# A minibinder against Actinobacillus pleuropneumoniae octanoyltransferase

The starting design is a 71-residue minibinder that lays its first helix and third strand against the octanoyltransferase of Actinobacillus pleuropneumoniae serotype 7. All structures and outcomes here are computed rather than measured, and real binding may differ.

Target: MNQLIVRQLGVQPYEEIWHQMQDFTDNRNENTADEIWLVQHPSVFTQGSAGKPEHLLNPTNIPVVQTDRGGQITYHGEGQQVMYVLIDIKRLKAQGKDVSVRDLVTALEQCVVKTLADYGIEGYPKPDAPGVYINGKKICSLGLRIRQGRSFHGLAFNVNMDLTPFRNINPCGYAGLEMTQLKDYIAESEAQCDLVSPKLVAHFYNILGYNAQQIINK

Starting binder: MRVYQIIKDGENLLVVEADSPEEMDRFIEYVFDEHPNTDFYFNFGPNPKLVIFAVPQEELDEIEREARAFR

Modelled complex:
Amino acid sequence: MNQLIVRQLGVQPYEEIWHQMQDFTDNRNENTADEIWLVQHPSVFTQGSAGKPEHLLNPTNIPVVQTDRGGQITYHGEGQQVMYVLIDIKRLKAQGKDVSVRDLVTALEQCVVKTLADYGIEGYPKPDAPGVYINGKKICSLGLRIRQGRSFHGLAFNVNMDLTPFRNINPCGYAGLEMTQLKDYIAESEAQCDLVSPKLVAHFYNILGYNAQQIINK
Amino acid sequence: MRVYQIIKDGENLLVVEADSPEEMDRFIEYVFDEHPNTDFYFNFGPNPKLVIFAVPQEELDEIEREARAFR
Repeated sequence: MNQLIVRQLGVQPYEEIWHQMQDFTDNRNENTADEIWLVQHPSVFTQGSAGKPEHLLNPTNIPVVQTDRGGQITYHGEGQQVMYVLIDIKRLKAQGKDVSVRDLVTALEQCVVKTLADYGIEGYPKPDAPGVYINGKKICSLGLRIRQGRSFHGLAFNVNMDLTPFRNINPCGYAGLEMTQLKDYIAESEAQCDLVSPKLVAHFYNILGYNAQQIINK
Repeated sequence: MRVYQIIKDGENLLVVEADSPEEMDRFIEYVFDEHPNTDFYFNFGPNPKLVIFAVPQEELDEIEREARAFR
């Protein structure tokens, strides 16, 4: 049995969840099931390992946190569905699964693409600009760290949020990159994180071949 | 492959650029299997042929040499 535990965490402070991911990753073992954490954060800019100060263009009252994920600066706020993926690739390979680091990357991209397709929207990844895009605008930001074969961080899918803070940064280091969100394409009553997140999880679960799921609300 | 070493925030970083995304994927799996104490920073950055590895000090020279010779 290859079980996936799904935690529905609601709105949580960024730094607390980040440190919990580090602790989970450092302390898990071959008997620890893989997890997805579904979370939203209060407004925060996060700087990745490749981040440069010049990509925060303007002073704001929004906190800036230096993190250990890959990538440049990005923004999180309420109405953005964050899905952290805590996957032990080494354990999956030891169980005989044909899963690579690239397969995890692809699963993150494709769960978003397939979720958009459920709404009749054509989304696509770009080989030279990470994320998932609709008509050249970015709807989902991606970033991972793999530590000793174990992933943490994940994706941030823009559902029904205030996109204005993105104007104060160059996400992924590209000036002029325009962000978008799900509510710009479907009815706002459907563009809600708690309606979208089950779709993201179901697609991720199926792409990576899990066969048992447990949902935890905490 | 092209390889550059950077020290950032107390970490030994190897910036590796492959000739193709397929070559990079093969190198990633090689490092995953042969150097289990190496961290990977996947930002899905502007160049899918470029990956940053956080490398233990004692493995740095070996992984750098392997990257330069990788086929």

The binder's third strand pairs with a target strand, through a backbone hydrogen bond from binder F40 to target I146. Binder I28, F32, F40 and F42 cover a hydrophobic patch around target V101 and I146. Around it, binder E11, D25, E29 and D39 form salt bridges with the target's basic side chains.

Each mutant is built on and compared with the parent, the best design so far. All edits are to the binder.

## D39Y

D39Y is expected to leave affinity about unchanged, and is not kept. The aspartate forms salt bridges with target R145 and R147, whereas the tyrosine rests against target A50, G70 and G71 with the binder in a different pose. The tie therefore does not show that the charge is dispensable in the original pose.

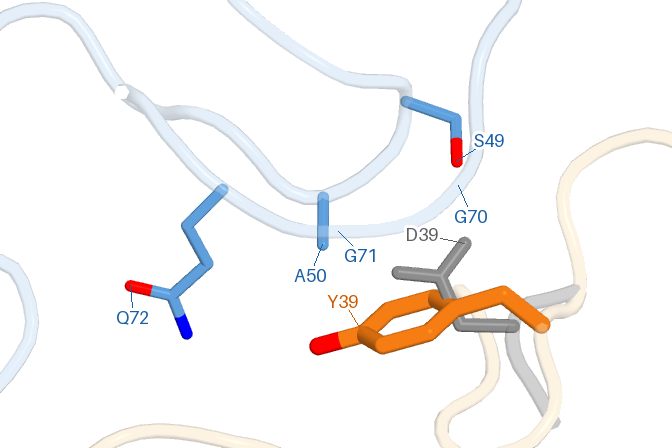
D39Y near target A50, G70 and G71, with the old binder overlaid on the new pose (old side chain gray, new orange, target residues blue). Throughout, dashed lines are the polar contacts of just the one model drawn; the text goes by what most predictions agree on, which may be fewer bonds.

## F44V

F44V comes out level in the prediction, so the parent stays. In the loop after the third strand, phenylalanine touches target V105, P130 and L142 through L144, while valine touches only A50. New contacts may offset the loss, including a backbone hydrogen bond between binder N43 and target G71.

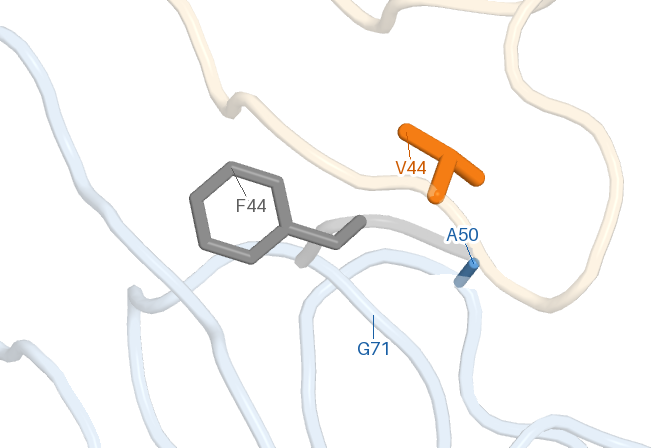
F44V beside target A50 and G71, with the old binder overlaid on the new pose.

## F32R

The F32R mutant is expected to be a weaker binder and is dropped. Phenylalanine reaches from the helix to target I89, K90, K93, V101 and G149. With arginine, the binder cannot be placed reliably. A positive charge probably suits neither the hydrophobic residues nor the lysines.

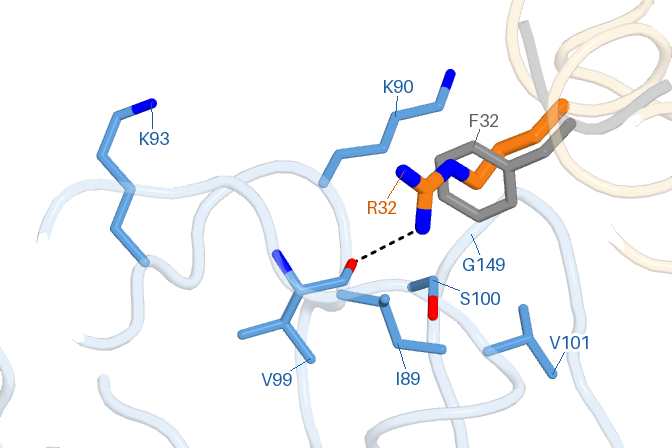
F32R among target I89, K90, K93 and V101.

## N43Y

N43Y is expected to reduce affinity sharply and is not kept. The third-strand asparagine only grazes target A50, G71 and P130, yet tyrosine leaves the binding mode uncertain. There may be too little room for a ring beside these loops.

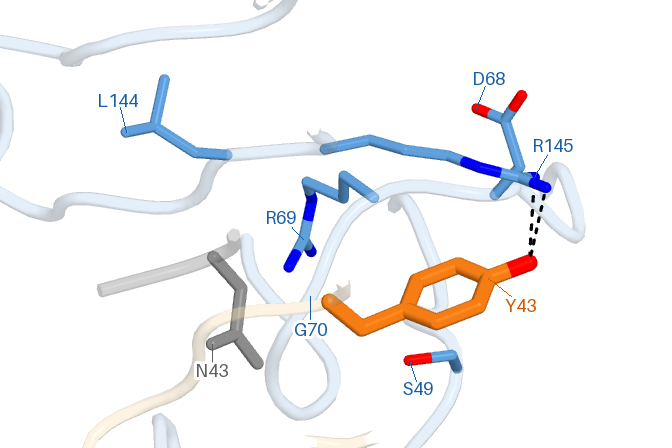
N43Y near target S49, R69 and R145, with the old binder overlaid on the new pose.

## D39V

D39V falls behind in the prediction, and aspartate stays. Valine cannot form the salt bridges to target R145 and R147, and no dependable pose emerges. Tyrosine also removes the charge, but may compensate through an alternative fit that valine lacks.

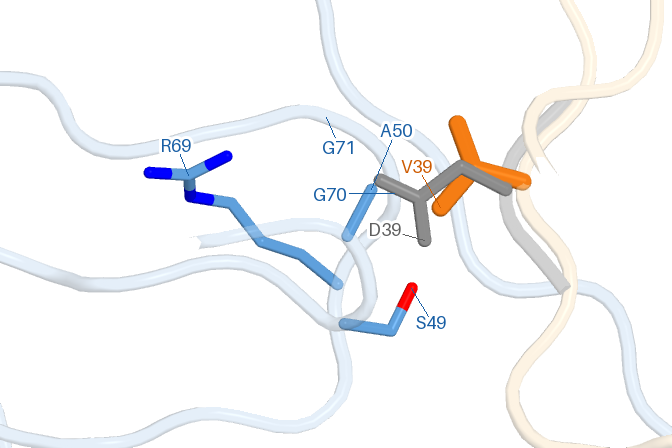
D39V near target S49, R69 and G70, with the old binder overlaid on the new pose.

## E29Q

E29Q is expected to hurt and is set aside. On the helix, glutamate forms a salt bridge with target K93, touches S100 and accepts a hydrogen bond from the V101 backbone. Glutamine, similar in size but neutral, hardly engages any of them, suggesting that the charge matters.

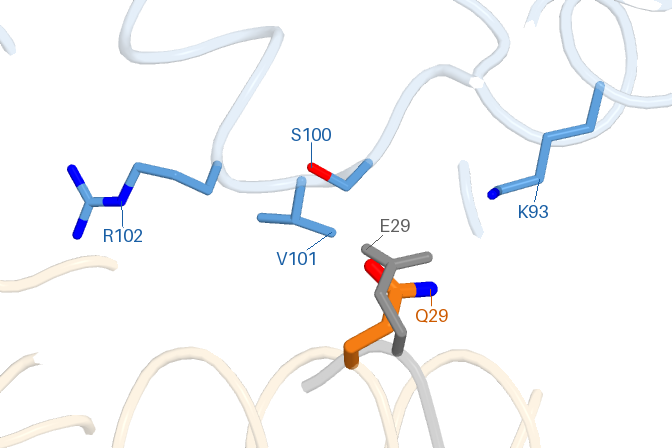
E29Q beside target K93, S100 and V101.

## Y41V

Y41V is expected to enhance affinity greatly, and this mutant becomes the parent. The third-strand tyrosine lies against target S49, R69, G70 and R145 and hydrogen-bonds to R145. Valine keeps only the packing against R145. Its small, beta-branched side chain favors strands and may let this one settle with less crowding.

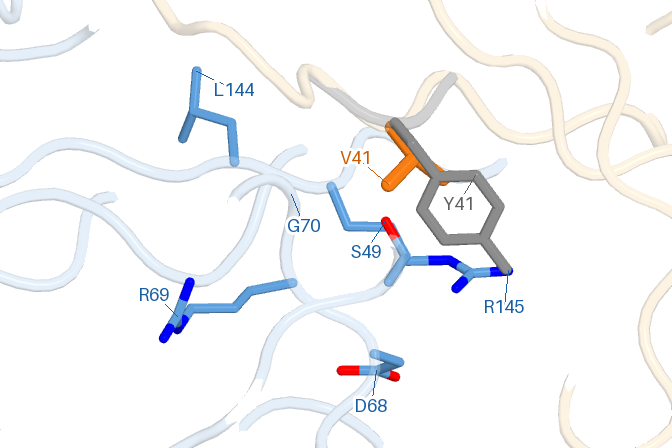
Y41V among target S49, R69, G70 and R145.

## N37L

N37L comes out slightly behind in the prediction and is not kept. This loop position trades a hydrogen bond to target Q148 for simple packing. Binder F42 also loses its backbone hydrogen bond to target L144 and its contacts with V101 and V105, which gains at binder F40 and F44 may only partly repay.

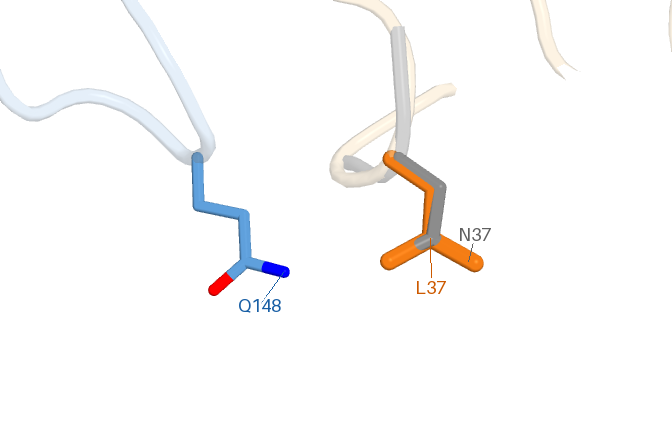
N37L next to target Q148.

## V41H+N43Y

With V41H+N43Y, the design is expected to be a much weaker binder, and neither edit is kept. In the parent, V41 touches target R145 and N43 hydrogen-bonds to the backbone of target G71. The mutant has no reliable placement. N43Y was already unfavorable in the starting design, so the histidine's share is unknown.

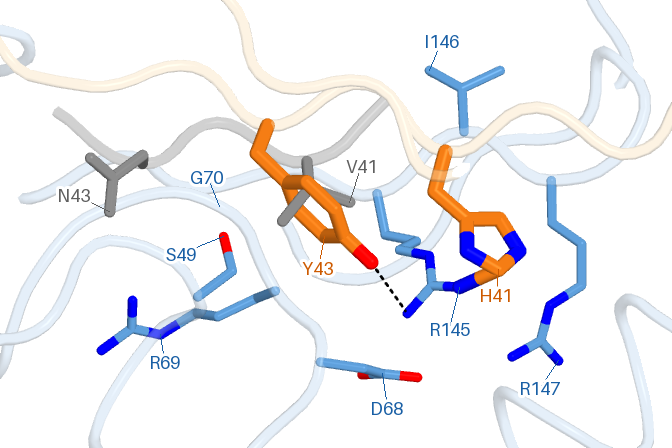
V41H+N43Y near target S49, R69 and R145, with the old binder overlaid on the new pose.

## K8R+V41Y

K8R+V41Y is expected to hurt considerably, so the parent stands. On the first strand, arginine retains lysine's contacts with target S49 but loses the hydrogen bond to G51. Tyrosine regains its hydrogen bond to target R145, but the pose shifts and binder F42 loses its backbone pairing with target L144. The Y41V result makes tyrosine the likelier cause, though K8R is not tested alone.

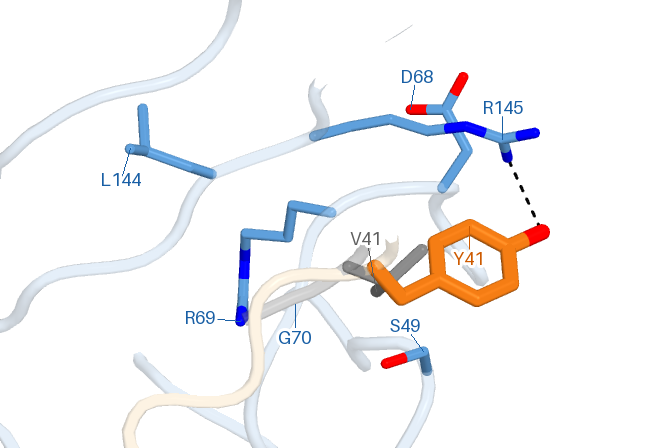
The V41Y edit beside target S49, D68 and R145.

## F32Y

A large reduction in affinity is expected from F32Y, which is dropped. Tyrosine keeps target K90 and G149 but leaves I89, K93 and V101 for I146 and Q148. Binder I28 also loses target V101, and binder D25 its salt bridge to target R102. The hydroxyl probably resists burial and disturbs the helix's fit, despite new polar contacts nearby.

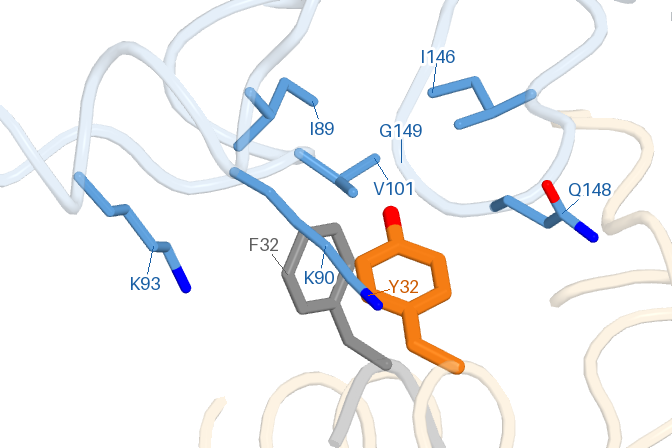
F32Y among target I89, K90, V101 and Q148.

## V55Q

V55Q comes out far ahead in the prediction and is carried forward. Neither residue at this loop position makes lasting contact with the target, so the effect appears indirect. The pose shifts: binder T38 gains a backbone hydrogen bond with target Q148, and binder F32 reaches target I146. Meanwhile, binder K8 loses contacts and E11 gives up its salt bridge to target R145. The longer strand pairing may help, but the contacts do not explain why glutamine brings it about.

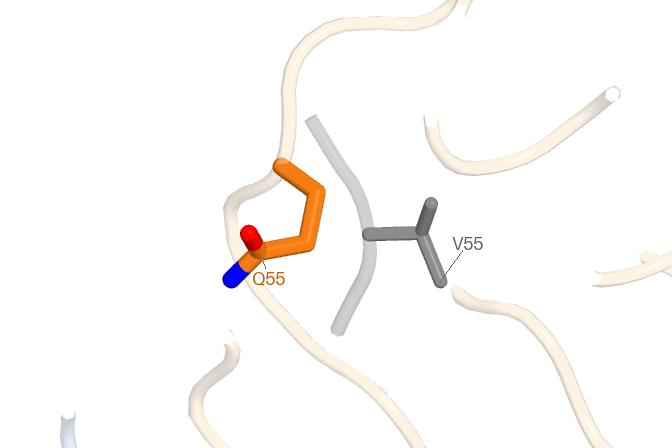
V55Q with the old binder overlaid on the new pose and no target residue close enough to draw.

## V41T

V41T is expected neither to help nor to hurt, and valine stays. In this parent, valine touches target R69, G70 and R145. Threonine keeps these and adds a hydrogen bond to S49, while binder E29 loses contacts with target S100 and V101. The compact, branched shape seems to matter more than polarity.

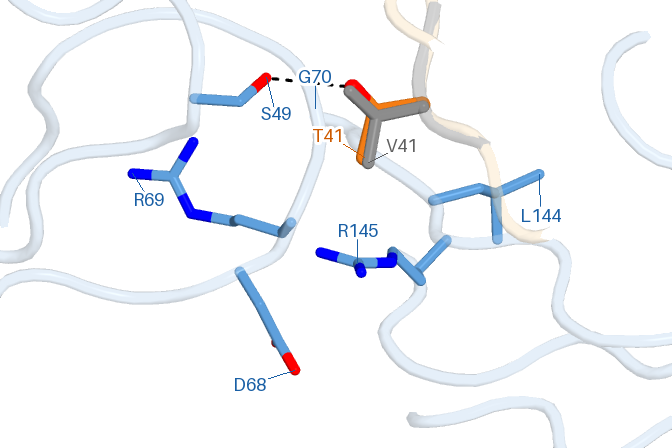
V41T among target S49, R69, G70 and R145.

## P21N+F44Y

The P21N+F44Y mutant is expected to be a slightly stronger binder and becomes the parent. In the first helix, proline only brushes target P127, whereas asparagine hydrogen-bonds to its backbone and to D128. Tyrosine keeps phenylalanine's contacts with target R102, V105 and P130, and binder N43 gains a hydrogen bond to the target G71 backbone. The added polar contacts may explain the gain, but neither edit is tested alone.

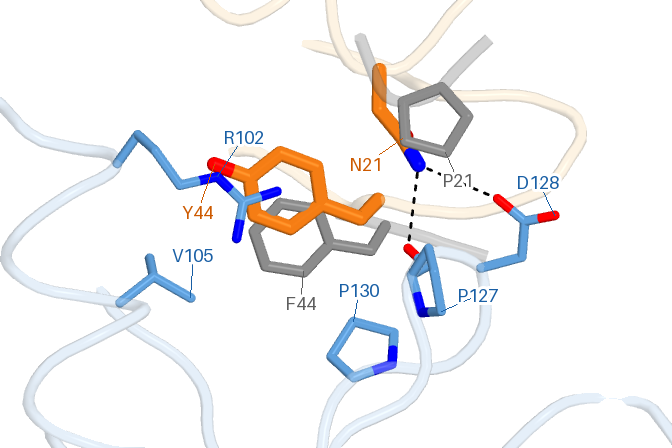
P21N+F44Y beside target R102, V105, P127, D128 and P130.

## Y30H

Predicted affinity is about the same with Y30H, which is not kept. Neither side chain at this helix position holds a contact with the target. Binder P36 gains a hydrogen bond to target K90, perhaps balancing the contacts lost between binder N21 and target D128 and between binder Y44 and target P130.

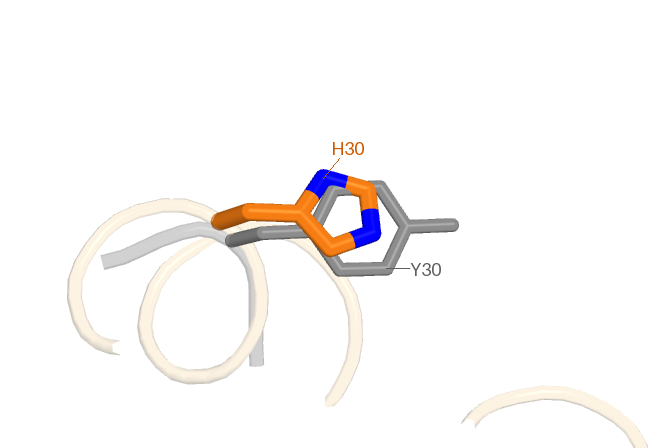
Y30H, with no target residue near enough to draw.

## Y41V+V55Q+P21N+F44Y

The best design carries these four edits and comes out far ahead of the start in the prediction, with a confidently modelled interface.

Final binder: MRVYQIIKDGENLLVVEADSNEEMDRFIEYVFDEHPNTDFVFNYGPNPKLVIFAQPQEELDEIEREARAFR

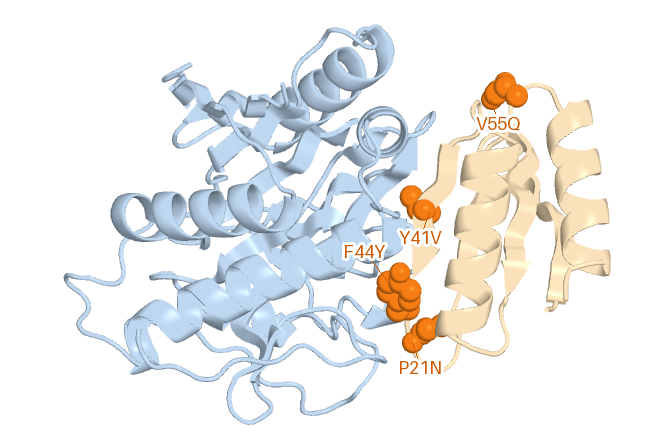
The final complex, with the target pale blue, the binder pale orange and the side chains changed by P21N, Y41V, F44Y and V55Q as orange spheres.

The predictions favor a binder strand that pairs with the target backbone at I146 and Q148, beside hydrophobic side chains at binder positions 28, 32, 40 and 42. Position 32 prefers phenylalanine, position 41 suits a compact valine or threonine, and position 44 is more tolerant.

Around this core, acidic binder residues 25, 29 and 39 meet target R102, K93 and the R145/R147 pair, respectively. Asparagines at binder positions 21 and 43 hydrogen-bond to target loops, and glutamine is favored at 55 without steady contact. The predictions argue against arginine or tyrosine at 32, tyrosine at 41 or 43, and neutralizing 29 or 39 without compensating contacts.